Substitutions in a minibinder against an N-acetylmuramoyl-L-alanine amidase

The target is an N-acetylmuramoyl-L-alanine amidase from an unclassified member of the Oceanospirillaceae, possibly one domain of the full protein. Enzymes of this family cleave bacterial cell wall peptidoglycan.

Target sequence: MGVLMRKVFLWLLLQSLVIESVNAKTSTESKSRNVAVDSIVLHSIGGPYCKNAAVKYSAANGDGDRWIAFFARHRVLGIHYVVDRFGRVYAGISENKIANHTLGWNPFSIGIELVNNGDGVELYPKVQTDALIELTKGIMSRHRAISKHNIVRHSDVDHSEFSCGGVSYKRKTDPGQLFDFEYFLDKI

Starting binder, 65 residues: MDEEDLMFLQRLLDYLYQLGEGNPAAAEFMEEIENNDYSPEEQYDKMIKFLKDNGYPLSILYSLI

Folding the sequences together gives this model.
Amino acid sequence: MGVLMRKVFLWLLLQSLVIESVNAKTSTESKSRNVAVDSIVLHSIGGPYCKNAAVKYSAANGDGDRWIAFFARHRVLGIHYVVDRFGRVYAGISENKIANHTLGWNPFSIGIELVNNGDGVELYPKVQTDALIELTKGIMSRHRAISKHNIVRHSDVDHSEFSCGGVSYKRKTDPGQLFDFEYFLDKI
Amino acid sequence: MDEEDLMFLQRLLDYLYQLGEGNPAAAEFMEEIENNDYSPEEQYDKMIKFLKDNGYPLSILYSLI
Repeated sequence: MGVLMRKVFLWLLLQSLVIESVNAKTSTESKSRNVAVDSIVLHSIGGPYCKNAAVKYSAANGDGDRWIAFFARHRVLGIHYVVDRFGRVYAGISENKIANHTLGWNPFSIGIELVNNGDGVELYPKVQTDALIELTKGIMSRHRAISKHNIVRHSDVDHSEFSCGGVSYKRKTDPGQLFDFEYFLDKI
Repeated sequence: MDEEDLMFLQRLLDYLYQLGEGNPAAAEFMEEIENNDYSPEEQYDKMIKFLKDNGYPLSILYSLI
């Protein structure tokens, strides 16, 4: 049994402690904000891509501990929170710092990543949605400029496309039709 | 590289391939990537540098997650 009990703070000691390393990112990747936070962007892992002229979906084999670790070591991309399939919440970049998660939205938004295959087939467990609701309420209590009208899906604001087998596809579909966005907005 | 990093790298490679269909500099860059035995980390660093040097805001990389 591990004797070191520093919760969520040192990833090398226990898998659940990986999160602290994200807060050591340089100022280049985690700049202080110069405007109020007024928005939340909801993401999910996965989505379509093209390989060998066929649309593919990457399996998100890992869960929250793997994905928060990915963001922690990434020198360019960042996220404020990851919410996994078991309703566990992992903190990444501090809310008062800019995370590089959504072109045109980064300076004034909080980015939240839902772990999912992103394939339009995997459902979002109730425990995951419940954790997202509680997380979002907390964020809104700390940032009064956020209203339900300023909470958007990544797919709402990223219109990029890719070509595959001669057909054009929307690159970002997250969090997708299986995420009950109206229910989520009703409960926050 | 973990599985998550390799997934991202593959999507970045595919993005730059498509960019090269309409961009001669990207096509030439991707030929260099293909014709050399760079490690996955080296490929990633070179692709990020290429995007920076050619004026792409790196926030677009989140579209590949």

The site on the target includes a helix bearing R66, W67, F70 and R73, loops carrying V76, L77, L103 and R171, and a strand with Y49 and K51. The binder meets it mainly through its first and fourth helices. All structures and changes in binding here are computed, not measured. Each variant is made from the best design so far, called the baseline, and compared with it.

We begin with D5Y+S59A. In the binder's first helix, D5 forms a salt bridge with target R73; in its fourth, S59 hydrogen-bonds to target N100 and N106 and rests on L103. The pair is a predicted loss for binding. The tyrosine lies against target F70, and the alanine only grazes L103. Both positions give up polar interactions, so either could be responsible.

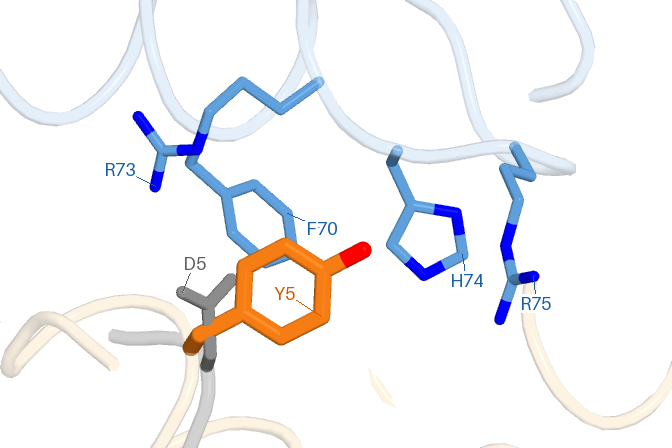
D5Y beside target F70, R73, H74 and R75, with the old side chain gray, the new one orange and target residues blue. Each close-up shows one of several predicted models, with close polar atoms joined by dashes; only those that persist from model to model count as bonds in the text.

The next substitution is E4D. Binder E4 lies across target R66, W67 and F70, pairing its charge with R66. The computed verdict is much worse binding, and the variant cannot be placed reliably on the target. Aspartate keeps the charge but has one less methylene, so it probably offers the aromatic rings too little nonpolar surface.

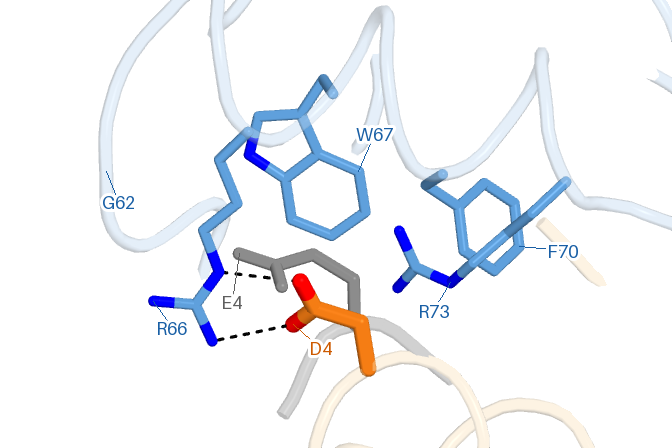
E4D with target R66, W67, F70 and R73.

D5E+L61I changes the binder's partner for target R73 and a fourth-helix leucine that sits on target V76 and L77. On prediction, it seems to hurt binding badly. Yet E5 keeps the salt bridge and adds contact with F70, while I61 meets the same two residues. A few peripheral contacts disappear, but the contacts do not explain so large a loss.

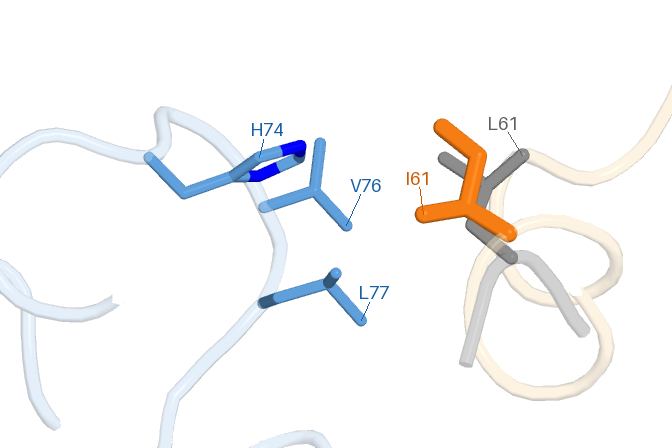
L61I with target H74, V76 and L77.

R11S+L61E replaces that leucine again, along with binder R11, which hydrogen-bonds to target S58 and the G47 backbone and leans on Y49. Modelled affinity falls far below the baseline, and no dependable binding arrangement emerges. Serine is probably too short to reach the arginine's partners, and glutamate would put a charge against nonpolar side chains; their separate costs are unknown.

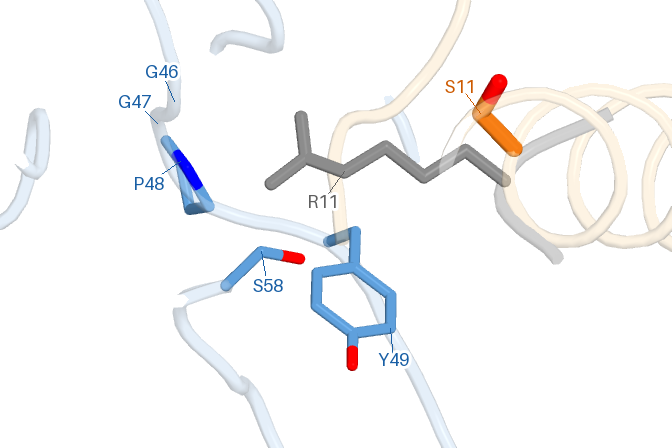
R11S, overlaid on the baseline pose, with target G46, G47, P48, Y49 and S58.

E4T+Y44E alters the glutamate lying on target R66, W67 and F70, and a third-helix tyrosine that touches and hydrogen-bonds to target H74. With both adopted, the target is expected to be held more tightly. T4 keeps the packing and hydrogen-bonds to target R73, E44 retains a bond to H74, and binder D2 now pairs with R66. Position 4 thus seems not to need a charge, and threonine's methyl group may suit the rings, although neither substitution can be credited alone. This variant becomes the baseline.

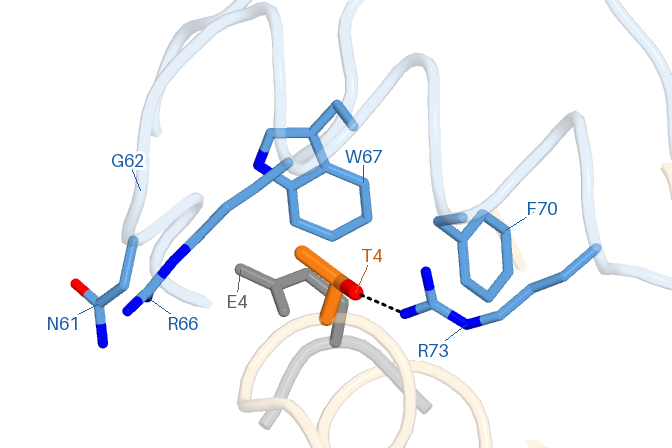
E4T with target N61, R66, W67, F70 and R73.

Y62D replaces a fourth-helix tyrosine that nestles against target L77 and the loop from N100 to L103. It counts as a large predicted loss. The aspartate hydrogen-bonds to target N106 and the backbone of H101, T102 and L103, but no longer reaches L77. The new bonds probably cannot repay the cost of removing the ring and stripping water from a carboxylate.

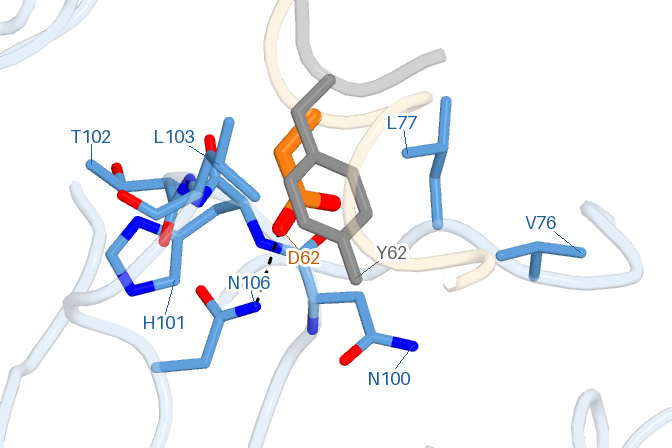
Y62D with target L77, N100, H101, T102, L103 and N106.

Consider now E3L+D14M+L58Y+I65F. Binder E3 pairs with target R66, D14 brushes Y49 and C50, and L58 rests on V76. The terminal I65 sits among target W67, F70, F71 and L77, its backbone bonded to K172. The modelled verdict is far poorer binding. L3 has no lasting contact, while M14 and Y58 scarcely reach the target. F65 adds target I45 to its neighbors, but binder T4 and F8 lose F70. The larger ring may crowd them, though the lost salt bridge could matter too.

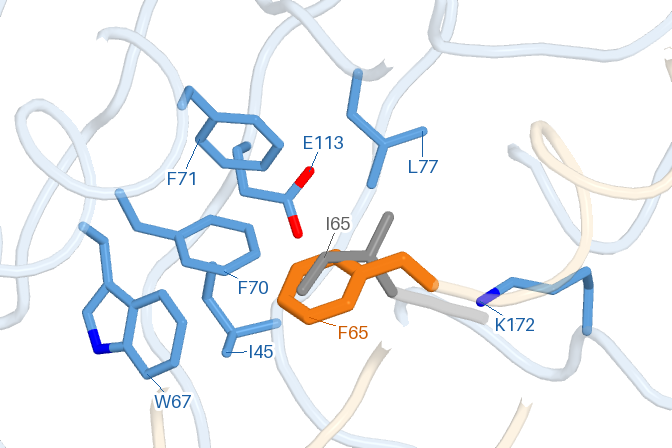
I65F with target I45, W67, F70, F71, L77 and K172.

D5Y+Q10F+E44Q+L61S changes the binder residues that meet target R73, H74 and the V76/L77 pair, plus Q10, which has no regular partner. It appears very harmful to predicted binding, leaving the binder's placement uncertain. Losing both a salt bridge and a nonpolar contact is a plausible cause, but the four effects cannot be separated.

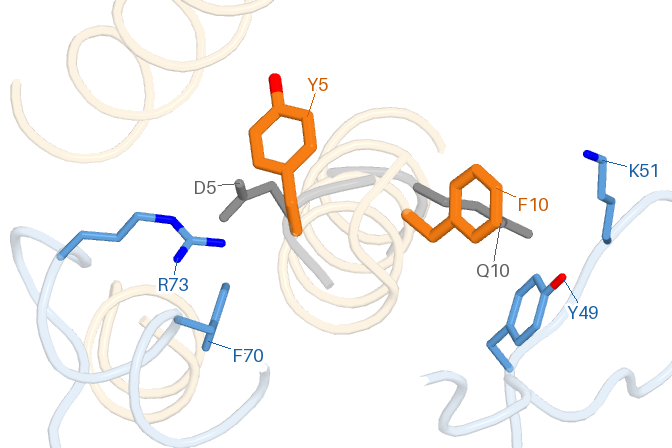
D5Y and Q10F, overlaid on the baseline pose, with target Y49, K51, F70 and R73.

M7F changes a first-helix methionine that touches target I45, S58 and W67. In silico, affinity improves over the baseline. The phenylalanine keeps those neighbors and also covers target G46, A59 and A60. A broad, rigid ring probably fills this hollow, lined largely by small residues, better than a flexible chain does. F7 is carried forward.

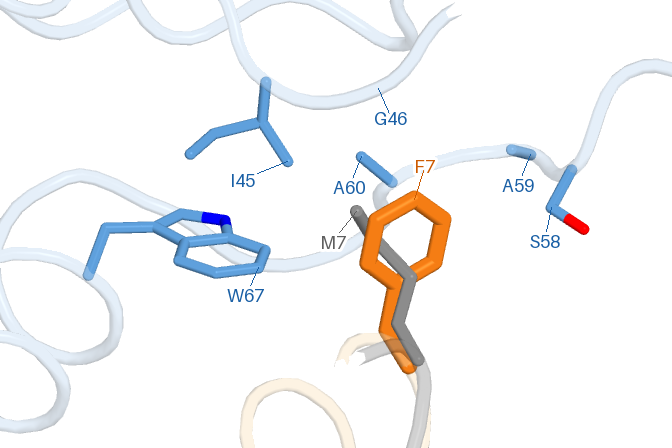
M7F with target I45, G46, S58, A59, A60 and W67.

T4Q+K52E replaces the threonine that rests on target R66, W67 and F70 and bonds to R73, and a third-helix lysine with no consistent target contact. The target is predicted to be held about as tightly as before. Q4 preserves the packing and bonds to the target's N61 backbone instead, apparently an even trade, while E52 remains unengaged. The baseline stands.

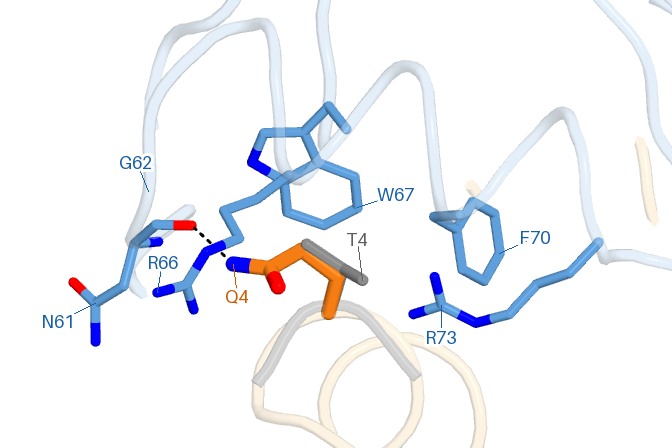
T4Q with target N61, R66, W67, F70 and R73.

Q10E places a charge on the binder's first helix, where the glutamine makes no steady contact. It rates as neutral for predicted binding and is not kept. The glutamate nevertheless touches and hydrogen-bonds to target Y49 and forms a salt bridge with K51. Such interactions at an interface's edge compete with water, which may be why they add little.

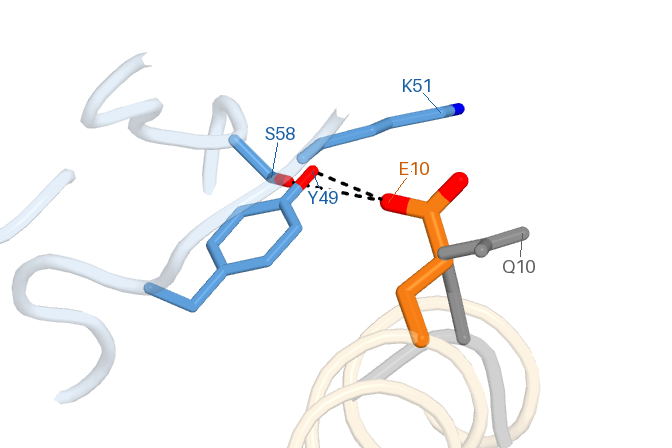
Q10E with target Y49, K51 and S58.

D5Y is now made alone, replacing the binder aspartate paired with target R73. The computed verdict is weaker binding. The tyrosine only skims target F70, and binder T4 also loses its bond to R73. This isolates a cost at position 5, probably because glancing aromatic contact cannot replace the charge pair.

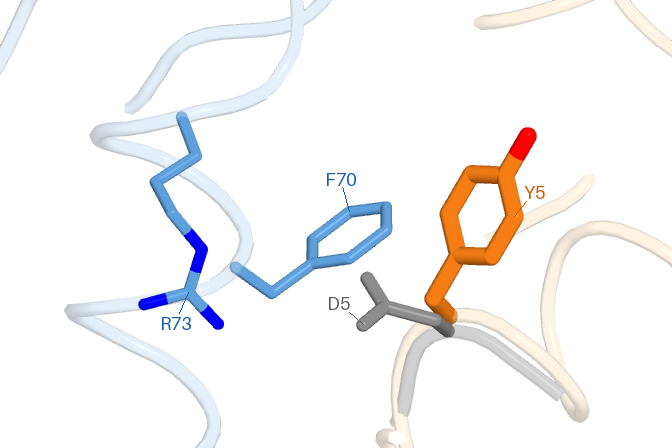
D5Y with target F70 and R73.

In E3D+F7Y+S63D+L64Q, the outgoing binder residues are E3, which meets target N61 and R66; F7, in the hollow beside W67; S63, bonded to target D158; and L64, resting on R171. The combination seems to damage predicted binding severely, and yields no trustworthy pose. An aspartate facing D158 could be repelled, and the hollow may not accommodate a tyrosine hydroxyl, but neither idea is tested alone.

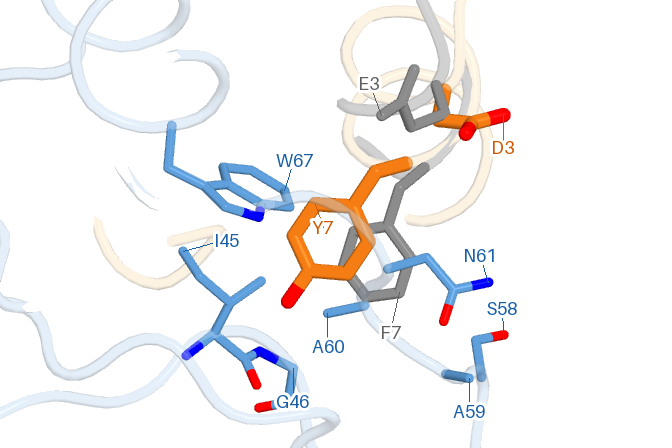
F7Y and E3D, overlaid on the baseline pose, with target I45, G46, S58, A59, A60, N61 and W67.

D5N+E44R replaces two binder acids, one paired with target R73 and the other hydrogen-bonded to H74. Modelled affinity drops well below the baseline. N5 makes only slight contact with target F70, and R44 finds no stable partner. Both changes make the binder more positive beside an arginine-rich stretch of the target, a likely reason for the decline.

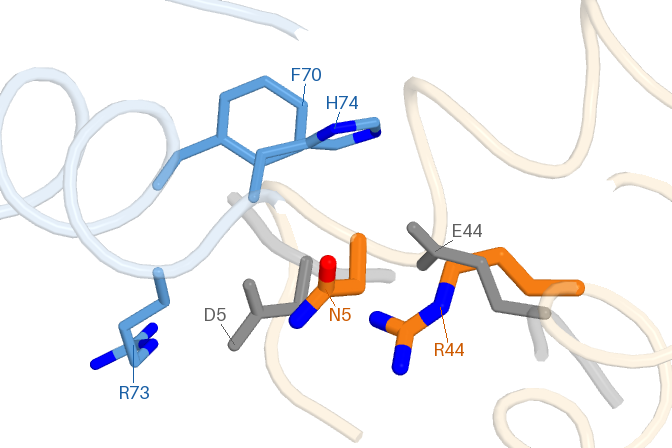
D5N and E44R with target F70, R73 and H74.

T4Q+Q10E+D14A+K52E revisits binder T4, which meets target R66, W67, F70 and R73, and the unengaged Q10 and K52; it also shortens D14, which lies on target Y49. The target is expected to be held more tightly. Q4 bonds to the target's N61 backbone, E10 engages Y49 and K51, A14 grazes Y49 and C50, and E52 stays free. The other substitutions were neutral in earlier variants, so D14A may help, perhaps by removing an acid one turn from E10. It is never tested alone, however, and the gain may need the combination. All four are kept.

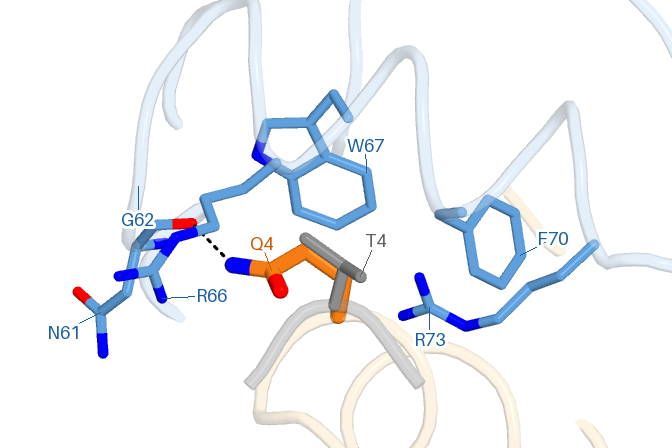
T4Q with target N61, R66, W67, F70 and R73.

This last variant is the best overall, with a confidently modelled interface and far better predicted binding than the start. It differs by E4Q+M7F+Q10E+D14A+Y44E+K52E.

Final binder: MDEQDLFFLERLLAYLYQLGEGNPAAAEFMEEIENNDYSPEEQEDKMIKFLEDNGYPLSILYSLI

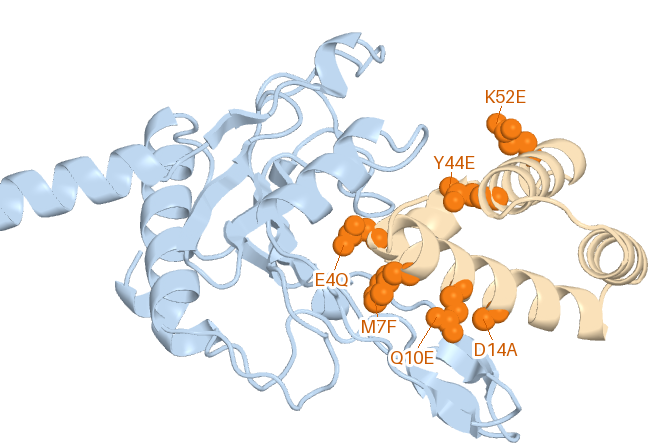
The final complex, with the target pale blue, the binder pale orange and side chains that differ from the start as orange spheres.

For this target, the predictions favor a nonpolar center bordered by complementary polar groups. The clearest evidence supports binder F7 in the hollow beside target W67, Y62 against L77 and the N100 loop, and D5 opposite R73. Position 4 suits threonine or glutamine, which combine packing on W67 and F70 with a hydrogen bond. Binder F8, L58, L61 and I65 complete the nonpolar surface, while R11, E44 and S63 bond to target G47, H74 and D158, although none of these is tested alone. E10 with A14 is favored only as part of a combination.

The predictions argue against aspartate at binder positions 4 and 62 and tyrosine at 5. Less certainly, they disfavor polar residues at 61, a positive charge at 44 and an acid facing target D158. Even conservative substitutions can be costly here, and added hydrogen bonds do not guarantee better predicted binding.